User: The target is the C-terminal KH-domain-like domain of the bacterial GTPase Der, and the binder is a nanobody. Each chain is numbered straight through from its first residue.
Target: MDTSPLNDLVERSVRKNPMARFQNRSMSISYATQTGIKPPTFIFFVPHAKGVHFSYERYLMNAIRSEFGFDKVPIKLIFRKKR
Starting design, the first reference: QVQLQESGGGLVQAGGSLRLSCAGSGRTFLIYTMAWFRQAPGKEREFVSSITVGTGKTVYRDSVKGRFTIARDNAANAVYLQMNSLKPEDTAVYYCAAQLIISRGYYWGQGTQVTVSS

This is the structural model for those sequences.
């Protein structure tokens, strides 16, 4: 599995704590990448942006801060519908 | 987009010491890991040491544990490799490498020659 550290972390995080279904459909994260730098901003592509609970966004934020050392740096997460 | 420049290589007698430096420029806030690799003539490039920027965790090749120390300058996005008790087997071109949080591969420096004579 030859992925970026960001996408590797996302995959591990989702496996450990699967996303809740949205309107009886499964939720996943297709991929993630950076979209901004002031502050560092990461975009995550999902089937349904409205299906991402705030608690799950916080879960991912904590994982990113811990893994990449952003504990004292503002970061921003954006969830968008794939394509 | 990260550029890496190594320095500090040279010729040293067995048992001696050298300090290698690697300065990063560009989008350095994205660096996840900084590492040193080396390649001797006729051999494949091999891992020497790494440091994970966010956690500070270090990893060493077994043959250099206790002799080499990797350290990072937080302010300069630079990494150093302090090499003590050098052996002729340590002779190689040493490469600085960086992995970004959003990339699969490494960005590589140009390399610096380390030669350890008997």
């Amino acid at each position: 599995m030859d992925t970026s550290p960001l996408n590797d972390l996302v995959e591990r995080s989702v496996r450990k704590n699967p996303m809740a279904r949205f309107q009886n459909r499964s939720m996943s994260i297709s991929y993630a990448t950076q979209t901004g730098i002031k502050p560092p901003t990461f975009i995550f592509f999902v089937p349904h942006a409205k299906g991402v609970h705030f608690s799950y966004e916080r879960y991912l934020m904590n994982a990113i801060r811990s893994e990449f050392g952003f504990d004292k740096v503002p970061i921003k997460l954006i969830f968008r519908k794939k394509r | 987009q990260v550029q890496l420049q190594e320095s500090g290589g040279g010729l040293v007698q067995a048992g001696g010491s050298l300090r290698l430096s690697c300065a990063g420029s560009g989008r350095t806030f994205l660096i996840y890991t900084m590492a040193w690799f080396r390649q001797a003539p006729g051999k494949e490039r091999e891992f020497v040491s790494s440091i994970t920027v966010g956690t500070g965790k270090t990893v060493y090749r077994d043959s250099v544990k206790g002799r080499f120390t990797i350290a990072r300058d937080n302010a300069a996005n630079a990494v150093y490799l302090q090499m003590n008790s050098l052996k002729p087997e340590d002779t190689a071109v040493y490469y600085c490498a960086a992995q970004l949080i959003i990339s699969r591969g490494y960005y590589w420096g140009q390399g610096t020659q380390v030669t350890v004579s008997s």
The structures are computed, not measured, and every effect discussed here rests on an interface score from a structure prediction model. Would ordering L100I + I102R + S103G give me a better binder than the reference?

Expert: No, a much worse binder is predicted, so the reference stays as it is. All three positions are in CDR3. In the reference, I102 packs against the target's Q34, while L100 lightly touches P5 and S103 lightly touches S4 and P5. With the replacements, the model no longer settles on a reliable placement, so no new contacts can be read. One inference is that I102R puts a long, charged side chain where a greasy one was packed, but the three changes can't be separated.

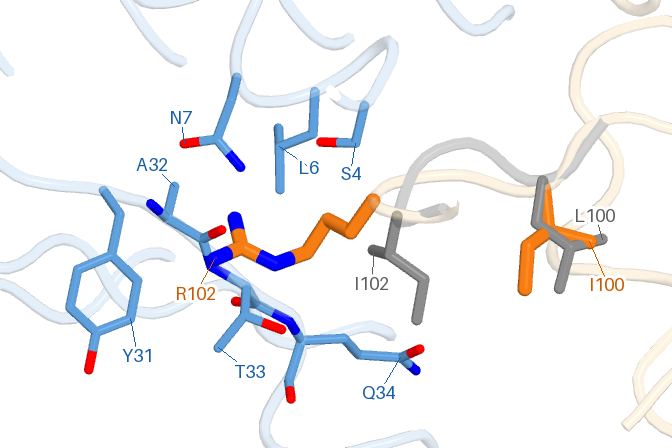
Close-up of I102R and L100I, with the variant laid onto the earlier design's pose; old side chains are gray, new ones orange, and target residues, including S4, L6, T33 and Q34, blue. Throughout, dashed lines are the polar contacts of just the one model drawn; the text counts only contacts that most of the models share.

User: Could Y32F boost the avidity of the binder for the target?

Expert: No, it likely reduces binding, by the model's estimate, and the reference is unchanged. Y32 sits in CDR1, where it packs on the target's P5, E67 and F68 and also hydrogen-bonds to E67. Phenylalanine keeps the aromatic ring but has no hydroxyl, so it can't make that bond. Losing it is a plausible reason for the drop, though the variant's pose is too uncertain to show what F32 touches.

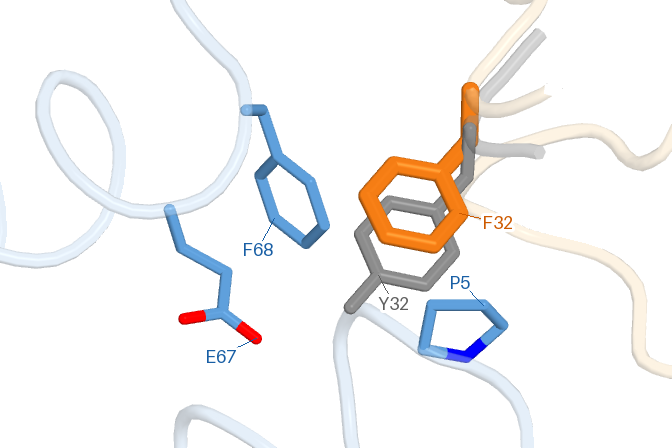
Close-up of Y32F with the target's P5, E67 and F68.

User: I'd like to know whether the L30R + I102V + S103E variant is expected to keep, gain or lose binding to the target.

Expert: Likely to keep it: the prediction is about level, and the reference is retained. In CDR1, L30 packs on the target's Q34, whereas R30 only grazes it. In CDR3, V102 still packs on Q34 as I102 did, and adds L6. E103 touches S4 and P5 as lightly as S103 does. The contact gained at 102 may offset what is lost at 30, since valine is still a greasy side chain, but that is an inference from a combined change.

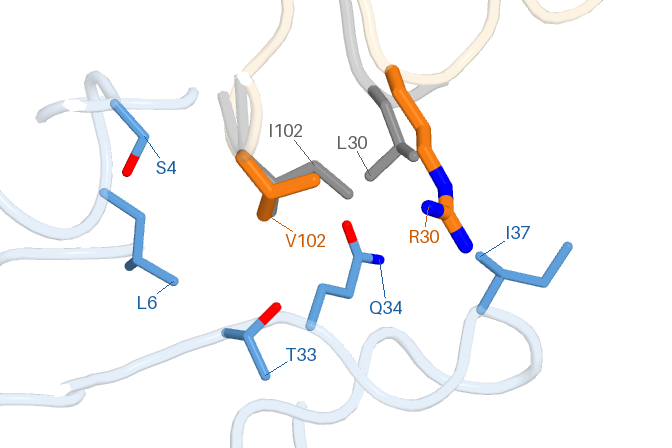
Close-up of I102V and L30R with the target's S4, L6, T33, Q34 and I37.

User: Tag the L30Q + Y32K + S103I variant for me: better, worse or tie?

Expert: Worse, and by a wide margin in the prediction; the reference stands. It starts with L30 on the target's Q34, Y32 on P5, E67 and F68 with its hydrogen bond to E67, and S103 lightly touching S4 and P5. The variant has no dependable pose, so none of these contacts can be followed. Lysine's positive charge might seem suited to E67, but it has no aromatic ring to set against P5 and F68, which may matter more. The share of each replacement is unknown.

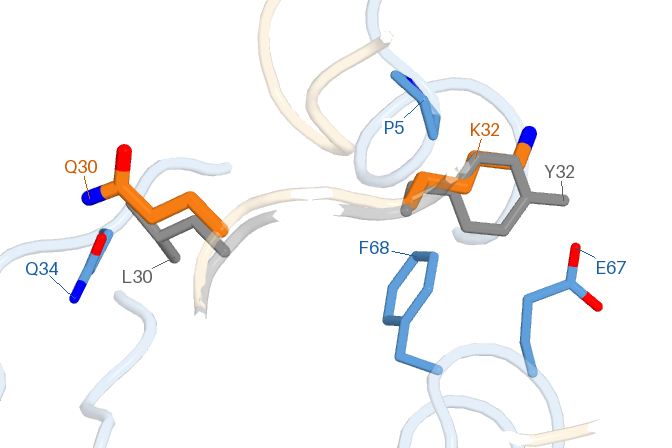
Close-up of Y32K and L30Q, with the variant laid onto the earlier design's pose, beside the target's P5, Q34, E67 and F68.

User: For my report, what is the expected effect of L30F + Y32F + I102T on binding?

Expert: It is expected to enhance binding, and this design becomes the reference. F30 packs on the target's Q34, I37, P40 and F70, where L30 reached only Q34. F32 keeps P5 and F68 but gives up E67 and the hydrogen bond. T102 touches S4, L6 and Q34 only lightly, where I102 packed on Q34. Nearby, the binder's F29 leaves I37 and packs on V73. Y32F alone was predicted to be worse, so something in this combination appears to repay its cost. The broad aromatic contact of F30 is a reasonable candidate, though no design isolates it.

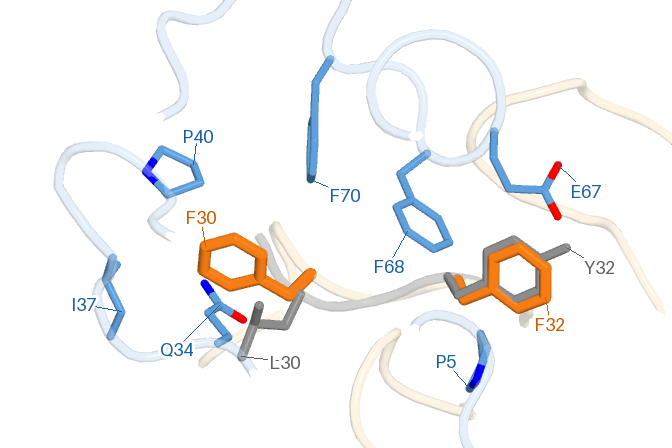
Close-up of Y32F and L30F with the target's P5, Q34, I37, P40, E67, F68 and F70.

User: Is the binding of the binder to the target lower or higher after V53F?

Expert: Higher, according to the model, and F53 is carried into the reference. This is a single replacement, so the predicted gain belongs to it, but the contacts don't explain it. Position 53, in CDR2, has no steady contact with the target either before or after. The only listed shift is a loss: the binder's F29 no longer packs on the target's F70 and V73. The larger aromatic side chain is favored here for reasons the interface doesn't show.

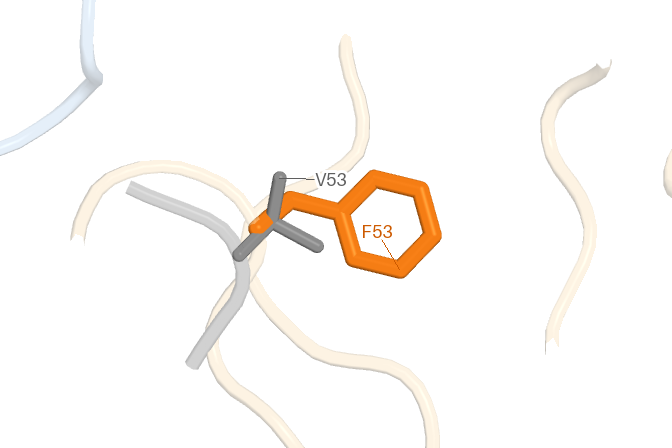
Close-up of V53F, with no target residue close enough to be drawn.

User: Would ordering F30M give me a better binder than I have now?

Expert: No, a worse binder is predicted, and F30 stays in the reference. F30 packs on the target's Q34, I37, P40 and F70. M30 keeps Q34 and F70 but loses I37 and P40. Methionine is greasy too, but it has no aromatic ring, and that may be why it covers less of this patch. As nothing else changes, the comparison speaks directly for phenylalanine over methionine.

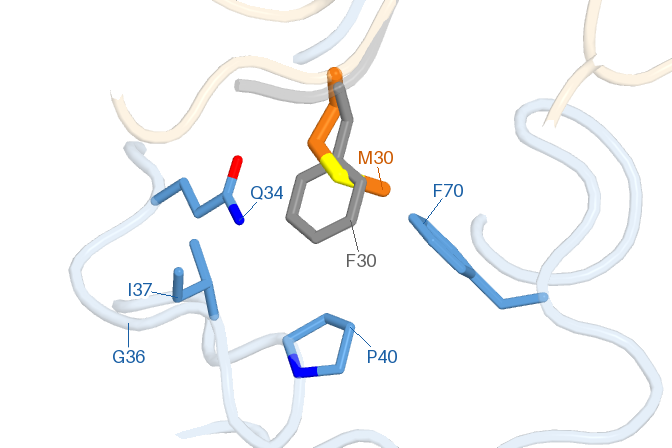
Close-up of F30M with the target's Q34, G36, I37, P40 and F70.

User: Could F30E + F32E + R104A boost the avidity of the binder for the target?

Expert: No, it likely reduces binding severely in the model's view, and the reference is kept. Before the change, F30 packs on the target's Q34, I37, P40 and F70, F32 on P5 and F68, and R104, in CDR3, on T3. Afterwards the model can't place the binder with confidence. Two negative charges replace two aromatic rings that lay against mostly greasy residues, a likely source of trouble. R104A also removes a long side chain, and its part can't be told apart.

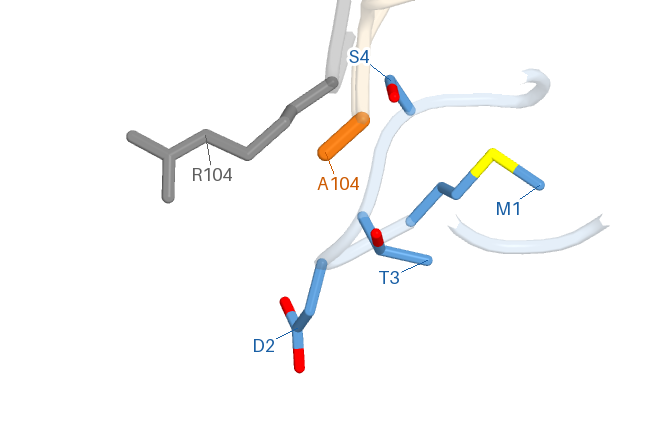
Close-up of R104A, with the variant laid onto the earlier design's pose, beside the target's M1, D2, T3 and S4.

User: Is the F30Y + L100K + R104I variant expected to keep, gain or lose binding to the target?

Expert: Likely to lose binding, so the reference doesn't change. The contacts alone wouldn't suggest this. Y30 keeps all four of F30's partners, the target's Q34, I37, P40 and F70, and adds a hydrogen bond to the backbone of I37. K100 touches P5 as lightly as L100 does. I104 still packs on T3 and gains D2. The predicted loss therefore has no clear explanation in the interface, and it can't be pinned on any one of the three.

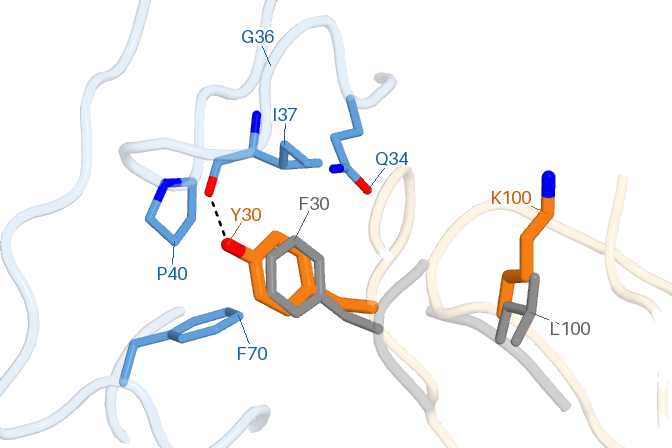
Close-up of F30Y and L100K with the target's Q34, G36, I37, P40 and F70.

User: How would you tag T55Y + Q99T + R104I: better, worse or tie?

Expert: Worse, as predicted, and the reference remains in place. In CDR2, T55 lightly touches the target's S66 and E67, while Y55 packs on G69 and hydrogen-bonds to D71. In CDR3, Q99 packs on P5, but T99 has no steady contact. I104 packs on D2 as well as T3, and the binder's T102 now packs on the target's T33. Threonine's shorter side chain may leave P5 uncovered, which could outweigh the new contacts, though the design doesn't test Q99T alone.

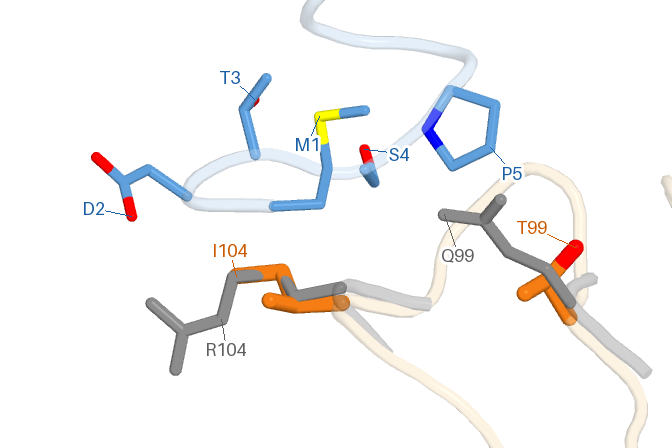
Close-up of R104I and Q99T with the target's M1, D2, T3, S4 and P5.

User: What is the expected effect of F30L + T102F + R104S on binding, in short?

Expert: It is expected to diminish binding sharply, and the reference holds. In that reference, F30 covers the target's Q34, I37, P40 and F70, T102 packs on Q34, and R104 packs on T3. The variant yields no trustworthy pose, so the fate of these contacts is unknown. All three replacements change size considerably: leucine and serine are smaller than what they replace, and phenylalanine is much bulkier than threonine. Any of these could upset the fit.

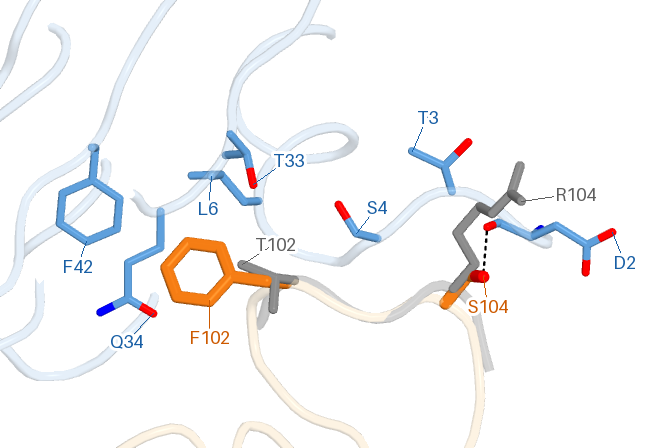
Close-up of R104S and T102F with the target's D2, T3, S4, L6, T33, Q34 and F42.

User: Is binding to the target lower or higher after S103P?

Expert: Lower, the model predicts, so S103 stays in the reference. S103, in CDR3, makes light contact with the target's T3, S4 and P5. P103 keeps only a faint touch on S4, although the neighboring R104 gains packing on S4. Proline lacks serine's polar hydroxyl, which may suit it less to a spot beside T3 and S4. The replacement is tested alone, so the predicted loss is its own.

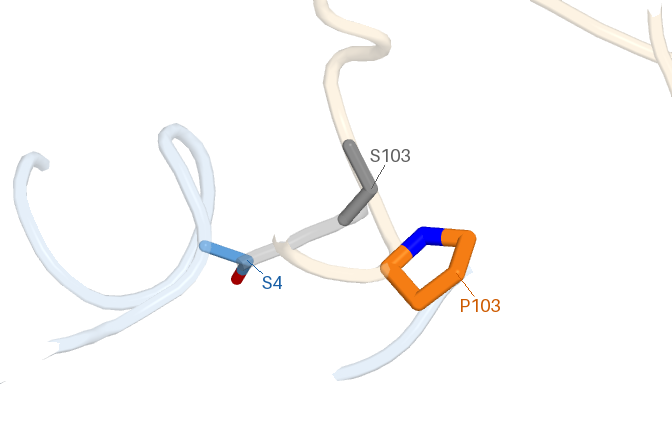
Close-up of S103P with the target's S4.

User: Would ordering F30L + F53G + S103G give me a better binder?

Expert: No, a far worse binder is predicted, and the reference is untouched. F30 packs on the target's Q34, I37, P40 and F70, S103 lightly touches T3, S4 and P5, and F53 has no steady contact. The variant's pose is too uncertain to compare. Two aromatic side chains are lost at once, which may well hurt, since F30M was predicted to be worse and V53F better. Still, this design doesn't say which loss counts most.

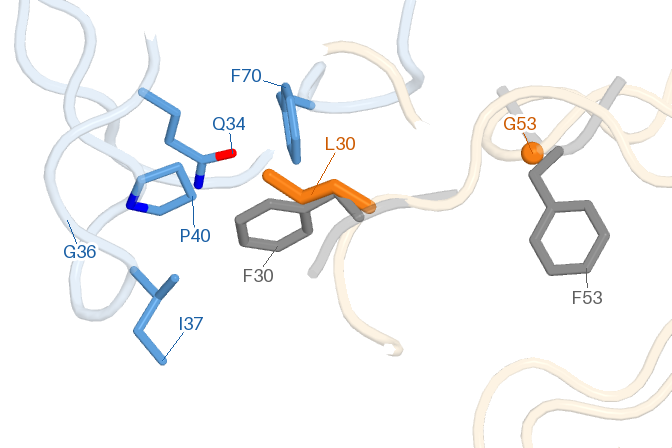
Close-up of F30L and F53G with the target's Q34, G36, I37, P40 and F70.

User: Could L100P boost the avidity of the binder for the target?

Expert: No, binding likely stays level, and the reference keeps L100. Both L100 and P100 touch the target's P5 only lightly. With so little contact at this CDR3 position, swapping one greasy side chain for another probably changes little.

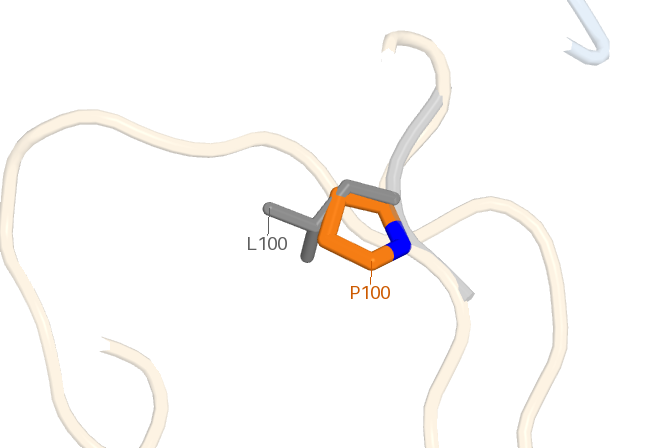
Close-up of L100P, with no target residue close enough to be drawn.

User: Is the T55G + I101Y + R104T variant likely to keep, gain or lose binding?

Expert: Likely to lose binding, and heavily, so the reference is not replaced. I101, in CDR3, packs on the target's F42 and F68, and its backbone hydrogen-bonds with the backbone of L6. T55 lightly touches S66 and E67, and R104 packs on T3. No confident arrangement emerges for the variant. Tyrosine is larger and more polar than isoleucine, so it may fit poorly between F42 and F68, but the other two replacements could contribute.

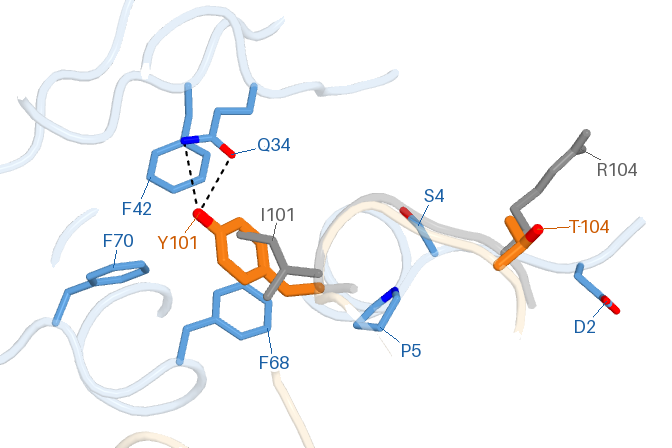
Close-up of I101Y and R104T with the target's D2, S4, P5, Q34, F42, F68 and F70.

User: Tag T33V + T52R + T55H, all on the binder, with one of better, worse or tie.

Expert: Better, by prediction, and this design becomes the reference. Position 33, in CDR1, has no steady contact with the target before or after. In CDR2, T52 had none either, but R52 forms a salt bridge with the target's E67. H55 touches S66 and E67 as lightly as T55 did. R104, itself unchanged, gains a hydrogen bond to the backbone of D2. The pairing of opposite charges at R52 and E67 is the most visible candidate for the gain, though the three replacements were not separated.

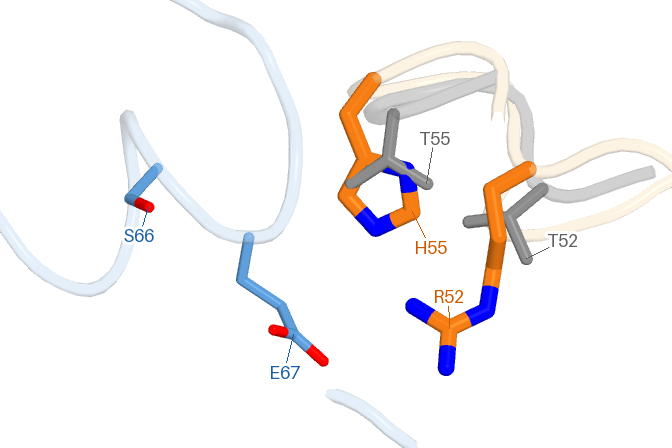
Close-up of T55H and T52R with the target's S66 and E67.

User: What is the expected effect on binding of F32V + G54A + H55E?

Expert: It is expected to diminish binding greatly, so the reference stays. V32 still packs on the target's P5 and F68, as F32 did. A54 packs on F68, where G54 only brushed E67, F68 and G69. E55 loses the light contact H55 had with S66 and E67. A negative charge introduced near E67 should be unwelcome, which may be part of the reason. Valine also lacks the aromatic ring of F32, and the design can't divide the blame.

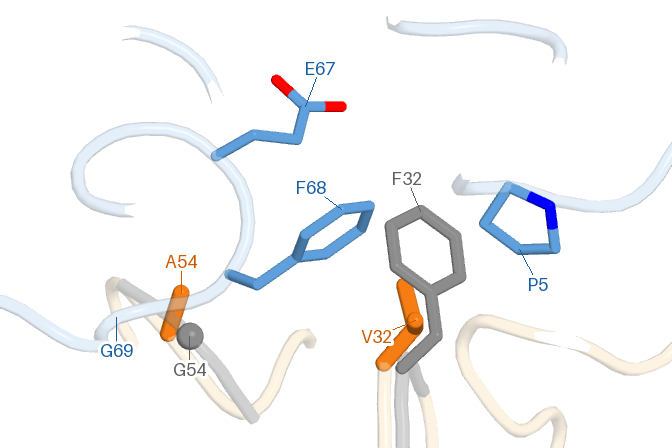
Close-up of F32V and G54A with the target's P5, E67, F68 and G69.

User: Is binding lower or higher after F30L + F32Y + F53V?

Expert: Lower, by a large predicted margin, and the reference is kept. L30 holds only the target's Q34, losing I37, P40 and F70. Y32 regains E67, with a hydrogen bond, and keeps P5 and F68. V53 lightly touches E67 and F68, and the binder's F29 picks up I37 and F70, but R104 loses its hydrogen bond to the backbone of D2. The smaller, non-aromatic L30 may be one cause, yet the combination leaves this open.

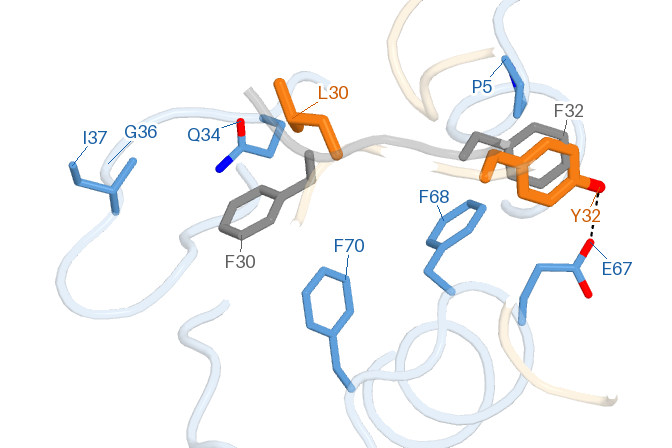
Close-up of F32Y and F30L with the target's P5, Q34, G36, I37, E67, F68 and F70.

User: Which design is best overall, and how does it differ from the start?

Expert: The best is the reference set by T33V + T52R + T55H. Relative to the start it carries L30F, Y32F, T33V, T52R, V53F, T55H and I102T. It is predicted to be far better than the starting design, with moderate confidence in its modelled interface.
Final design: QVQLQESGGGLVQAGGSLRLSCAGSGRTFFIFVMAWFRQAPGKEREFVSSIRFGHGKTVYRDSVKGRFTIARDNAANAVYLQMNSLKPEDTAVYYCAAQLITSRGYYWGQGTQVTVSS

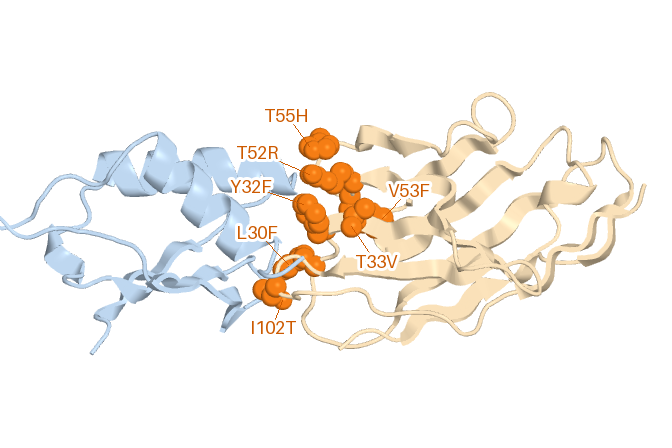
The whole final complex, with the target pale blue, the binder pale orange, and the side chains that differ from the start shown as orange spheres.

User: So what does this target want from a binder?

Expert: The predictions favor an aromatic side chain at 30, above all phenylalanine, spread over the target's Q34, I37, P40 and F70. Methionine there is worse on its own, and leucine, glutamate and tyrosine appear only in losing combinations once F30 is in place.

At 32, they favor an aromatic ring against P5 and F68. Tyrosine beats phenylalanine in the starting design, yet phenylalanine belongs to the best one, so the choice seems to depend on the surroundings. Lysine, glutamate and valine occur only in much worse combinations.

In CDR2, an arginine at 52 suits the negative charge of E67, though its benefit was never isolated. Phenylalanine at 53 helps on its own, for reasons the contacts don't show. At 55, histidine is in the best design, while glutamate, glycine and tyrosine appear only in losing groups.

In CDR3, keep Q99 on P5 and I101 against F42 and F68, bearing in mind that each was changed only once, in company. Threonine at 102 is in the best design, and valine was tolerated in a level one, while arginine and phenylalanine fell in much worse ones. Keep R104 near D2 and T3: every design that replaced it was predicted to be worse, but never through that change alone. Serine at 103 is preferable to proline, while 100 tolerates proline.

What to avoid, then, is negative charge at 30, 32 or 55, the loss of aromatic rings in CDR1, and the assumption that more contacts mean stronger predicted binding. Several designs gained contacts and were still expected to bind less well.